The target is a protein disulfide oxidoreductase from Betaproteobacteria.

Target sequence: MTSEDPASSAPVPSPKKPRWRRWAVEIGVFLLVLLAIQWWQARDVPAGPAPAFEAQLADGGRTSLAAWRGAHPGGPTAIYFWADWCPICKAQEGSVDSVADDWPVLTVAMQSGEAETVSRVLAERGLDWPTVVDADGALASRYGLHGVPALVVLDADGDIRSVSLGYTTGFGLRARLWWAGLIS

Starting design, a 91-residue helical minibinder: QYYYSYYQYMFQFFGFYYLLYRIAGDDEEAREEVIEKMEELIEAVDDEELKELFEYLLEKMKESDDDDDDDDEIFKIIILAMIILAILADQ

The site combines a largely hydrophobic target helix, including Trp23, Phe30, Leu34 and Trp40, with a patch around Pro87, Ile88, Val148 and Tyr167. Binder helix 1 reaches both parts, while helix 4 lies along the target helix. All structures are computed, and every outcome reflects a prediction about the interface rather than a measurement.

## Y9E

Y9E, in helix 1, is predicted to be tolerated. Binder Tyr9 rests against target Ile88, Val148, Pro149 and Gly166; glutamate keeps only Ile88 and Gly166. Hydrogen bonds from binder Gln8 and the Ala86 backbone to target Gln41 also disappear, so neither these nor the ring seem essential. The starting sequence remains the working design.

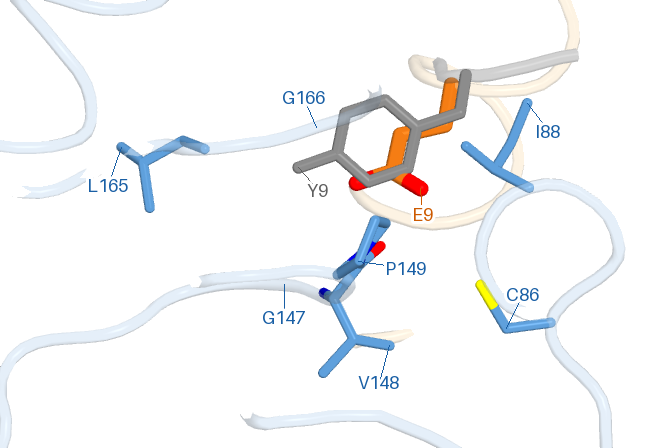
Y9E, with the old side chain in gray, the new in orange, and target residues including Ile88, Val148 and Gly166 in blue. These views use one predicted model apiece and draw its polar contacts as dashes; a bond that most other predictions lack is treated as absent in the text.

## Y3Q

Y3Q is likewise predicted to be tolerated. Neither side chain at this helix 1 position has a lasting contact with the target, and the same hydrogen bonds to target Gln41 vanish without evident cost. The mutation is not kept.

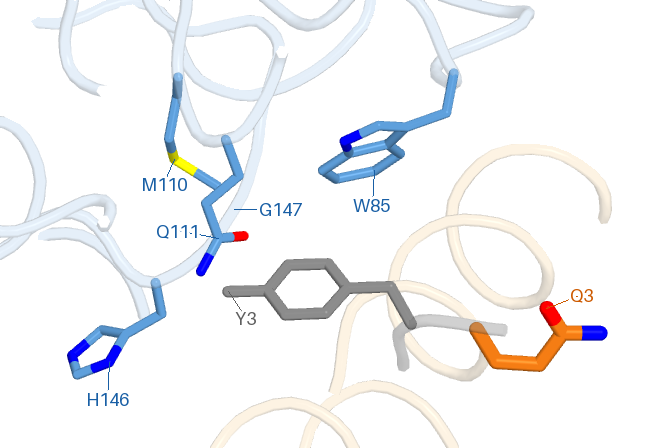
Y3Q, shown with target Trp85, Gln111 and His146.

## G15F

G15F is predicted to be severely damaging. Binder Gly15, in helix 1, only grazes target Phe30, and the mutant cannot be placed reliably on the target. A bulky ring may not fit where glycine leaves room, though there are no new contacts to confirm this. Gly15 stays.

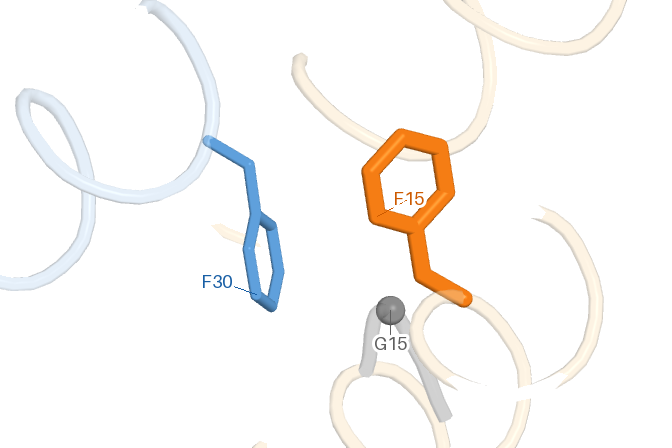
G15F beside target Phe30.

## F13R+F75Y

Together, F13R+F75Y are predicted to be severely damaging. In the working design, Phe13 of helix 1 meets target Ile88 and Tyr167, and Phe75 of helix 4 meets target Glu26, Val29 and Phe30. The mutant has no dependable modelled arrangement and is dropped. Both mutations add polarity at mostly nonpolar contacts, so either could be responsible.

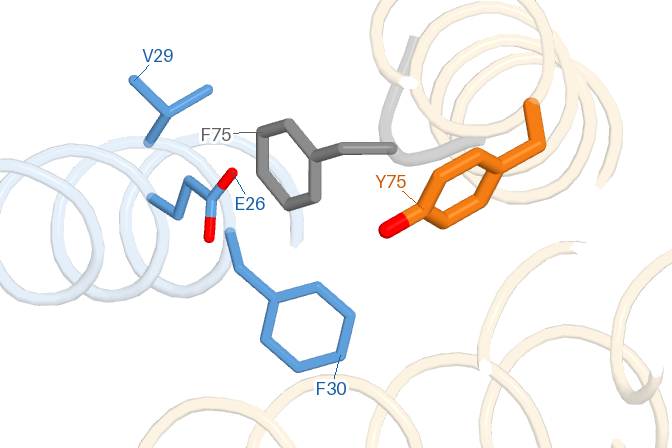
F75Y laid onto the earlier design's pose, with target Glu26, Val29 and Phe30.

## F13K

F13K is predicted to be tolerated. Lysine gives up the ring's contacts with target Ile88 and Tyr167, and binder Tyr9 leaves target Gly166, while binder Asp72 gains a salt bridge to target Arg22. Since position 13 accepts a positive charge, suspicion for the previous result shifts toward F75Y, although lysine is an imperfect stand-in for arginine. The working design is unchanged.

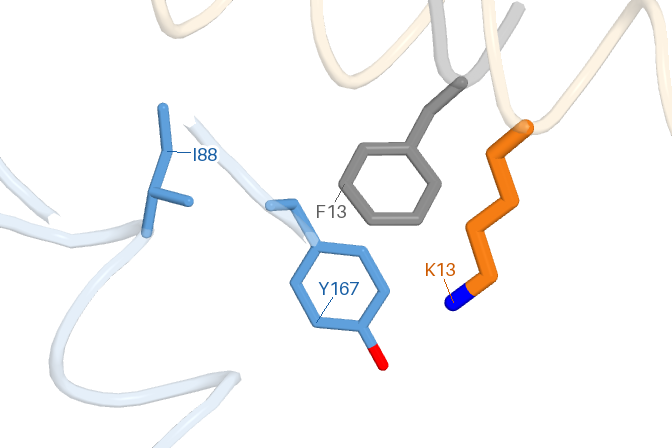
F13K with target Ile88 and Tyr167.

## M82D+A89I

The helix 4 mutant M82D+A89I is predicted to be damaging. Binder Met82 lies against target Phe30 and Leu34, whereas aspartate only brushes Phe30 and Ile37. Position 89 remains marginal, near target Gln41 and His146. Binder Ala86 loses its hydrogen bond to target Gln41, and binder Ile87 leaves target Trp40. A carboxylate facing a hydrophobic surface is a plausible cause, but is not tested alone. Neither mutation is kept.

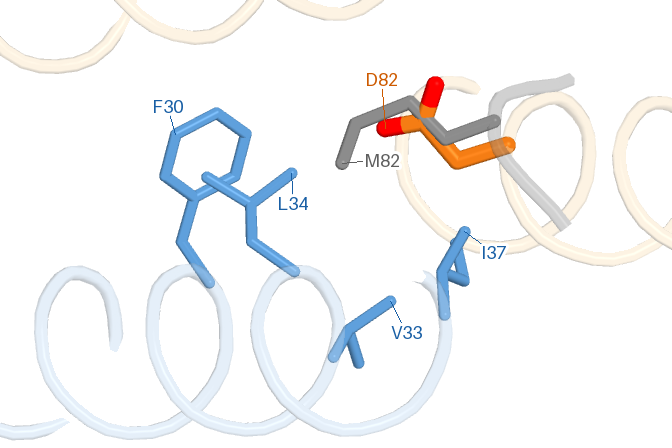
M82D among target Phe30, Val33, Leu34 and Ile37.

## M82L

M82L is predicted to be tolerated. Leucine holds target Phe30 but loses Leu34, and binder Ile83 leaves target Val33. The binder's Ala86 and Ile87 contacts disappear as before, so those losses probably do not explain the previous result. Nonpolar character may matter more here than exact shape. Met82 is retained.

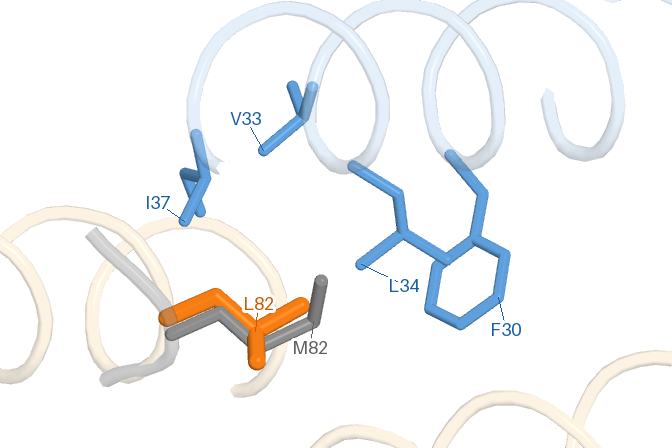
M82L among target Phe30, Val33, Leu34 and Ile37.

## Y3F+Y9F

Removing two hydroxyls with Y3F+Y9F is predicted to be tolerated. Position 3 still has no stable partner. Binder Phe9 keeps target Ile88 and exchanges Val148, Pro149 and Gly166 for Tyr167, while binder Asp72 pairs with target Arg22. The patch seems to accept different packing arrangements, and the working design stands.

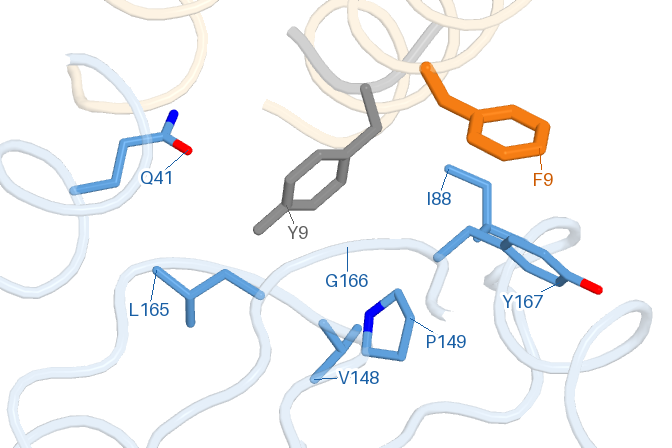
Y9F with target Ile88, Val148, Pro149 and Tyr167.

## F16H

F16H, in helix 1, is predicted to be advantageous. Binder Phe16 scarcely reaches target Phe30, but histidine nestles against both Phe30 and Tyr167, bridging the two parts of the site. Binder Tyr9 leaves target Ile88 and gains Gly147 and Leu165, while binder Met10 takes up Ile88. Both hydrogen bonds to target Gln41 are lost. The smaller, polar ring may let helix 1 settle more snugly. This mutant becomes the working design.

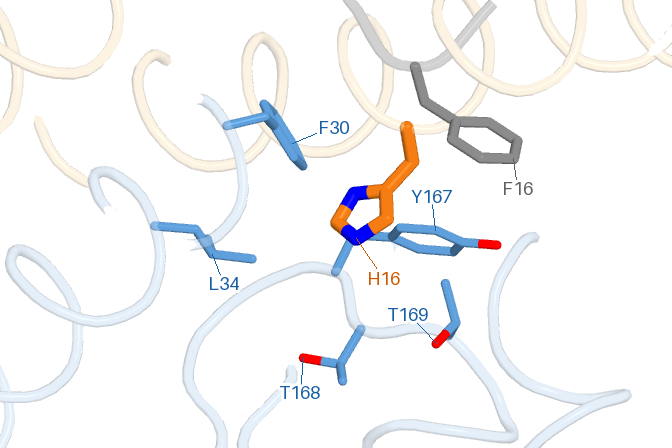
F16H with target Phe30, Leu34 and Tyr167.

## Q12E+A86M

Q12E+A86M is predicted to be tolerated. Binder Gln12 touches target Leu34 and hydrogen-bonds to the Tyr167 backbone; glutamate, which lacks the amide donor, keeps only Leu34. In helix 4, Met86 adds target Gln41 to the existing Ile37 contact. Binder Gln8 regains its bond to Gln41, and binder Leu41 meets target Ile88. These additions bring no net predicted benefit, and the mutant is set aside.

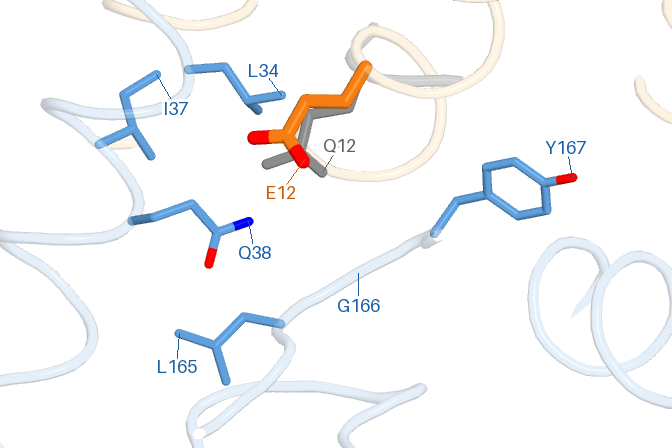
Q12E with target Leu34, Gln38 and Tyr167.

## F75R

F75R is predicted to be severely damaging. Arginine stays against target Glu26 but loses Val29 and Phe30. Binder Leu19, Ile23 and Ile79 also lose target Ile27, Trp23 and Phe30, respectively, although binder Gln8 bonds to target Gln41 again. Phe75 appears to anchor a hydrophobic cluster, a role that a charge complementary to Glu26 cannot fill. The phenylalanine stays.

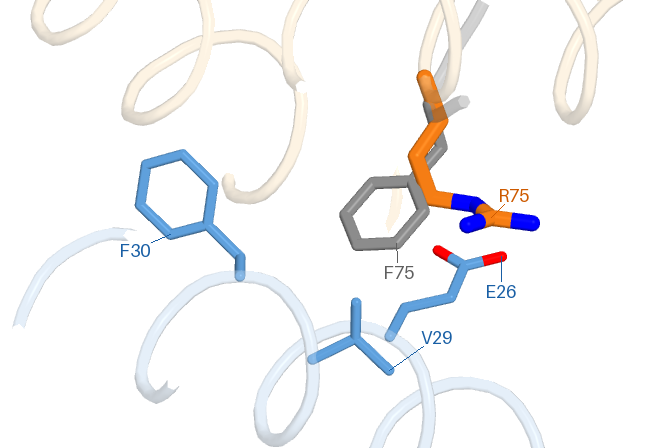
F75R with target Glu26, Val29 and Phe30.

## H16I+A44L

For H16I+A44L, the predicted effect is strongly damaging. Binder Ile16 retains target Phe30 but loses Tyr167, while position 44, in helix 2, touches target Pro87 either way. Binder Gln12 and Tyr17 lose their hydrogen bonds to Tyr167, and binder Phe13 leaves target Ala91. New contacts from binder Tyr2, Ser5 and Gln8 evidently do not compensate. The losses around Tyr167 suggest H16I is the cause, but A44L cannot be excluded. Both are discarded.

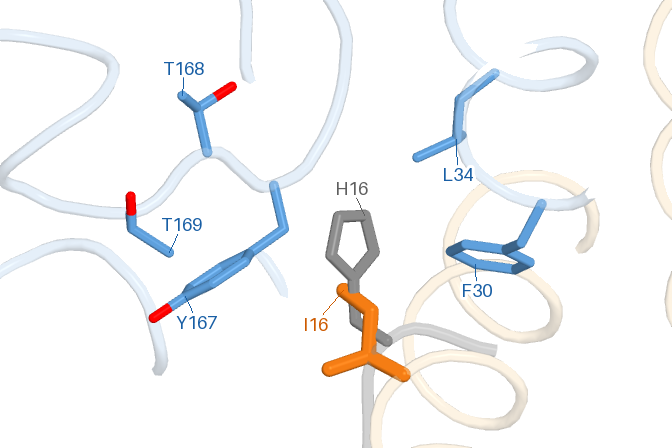
H16I with target Phe30, Leu34 and Tyr167.

## S5T+A44D

S5T+A44D is predicted to be advantageous. Binder Thr5, in helix 1, skims target His146 as serine does, and now also Gly147. Binder Asp44 keeps alanine's contact with target Pro87. Elsewhere, binder Arg31 is no longer close to target Arg19, which may ease repulsion. These modest differences do not clearly explain the gain or assign it to one mutation. Both enter the working design.

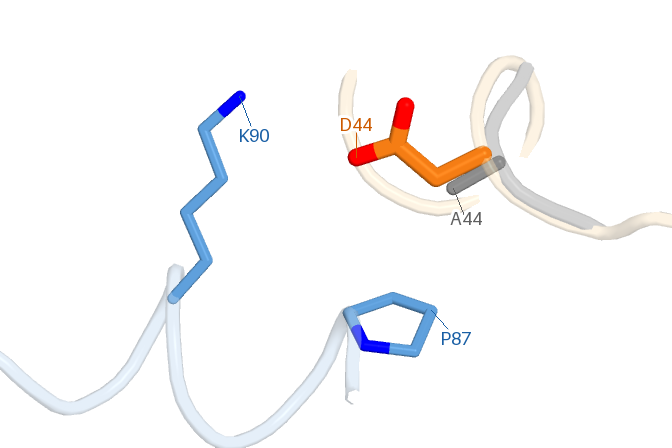
A44D with target Pro87 and Lys90.

## H16A

H16A is predicted to be severely damaging. Alanine still touches target Phe30 and Tyr167, so the contact partners do not explain the result. With phenylalanine also less favored, histidine's particular size and polarity may be what suits this gap. His16 stays.

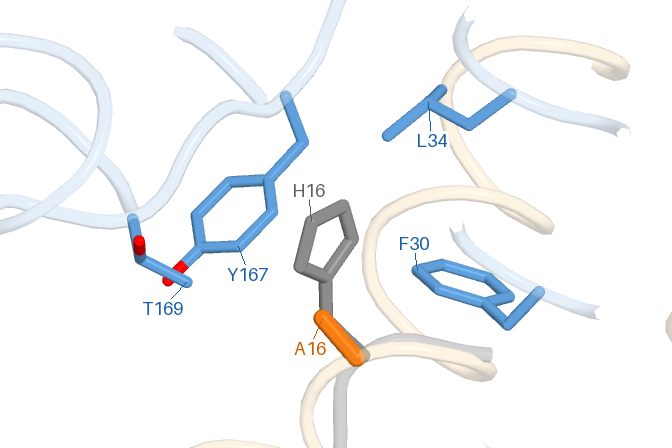
H16A with target Phe30, Leu34 and Tyr167.

## I23V

Shortening a helix 1 side chain with I23V is predicted to be tolerated. Valine keeps target Trp23 and loses Ile27, suggesting that this second contact is dispensable. The mutation is not carried forward.

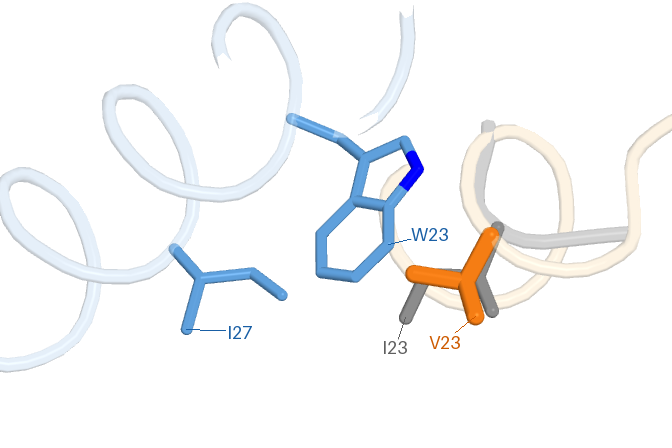
I23V with target Trp23 and Ile27.

## The resulting design

The best design carries S5T+F16H+A44D. It is predicted to be far better than the start, and its interface is modelled with confidence.

Final sequence: QYYYTYYQYMFQFFGHYYLLYRIAGDDEEAREEVIEKMEELIEDVDDEELKELFEYLLEKMKESDDDDDDDDEIFKIIILAMIILAILADQ

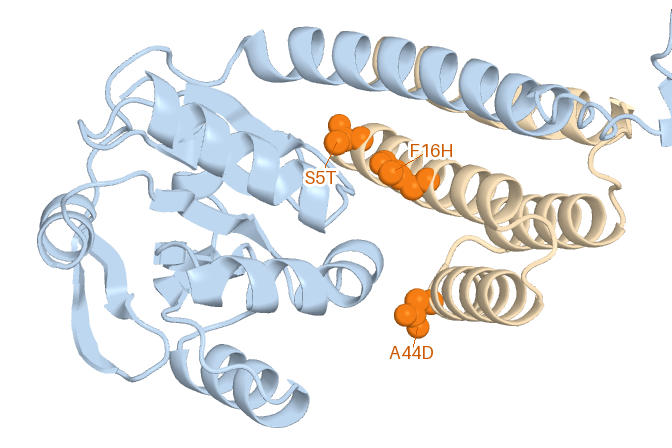
The final complex, with the target pale blue, the binder pale orange and the side chains changed by S5T+F16H+A44D as orange spheres.

## What this target wants

The predictions favor hydrophobic coverage of the target helix around Phe30, supplied by binder Leu19, Phe75, Ile79 and Met82. Phenylalanine is preferred at 75, while leucine can serve at 82. At 16, histidine is favored, linking target Phe30 to Tyr167, with binder Gln12 and Tyr17 hydrogen-bonding to that tyrosine. Thr5 and Asp44 are favored as a pair. Around this core, the model pairs acidic binder residues with target Arg19, Arg22 and Arg43, though no mutant tests these bridges directly.

Binder positions 3, 9, 13 and 23 show some latitude. The predictions argue against bulk at Gly15, replacing His16, and a charge at Phe75 or, less certainly, at Met82.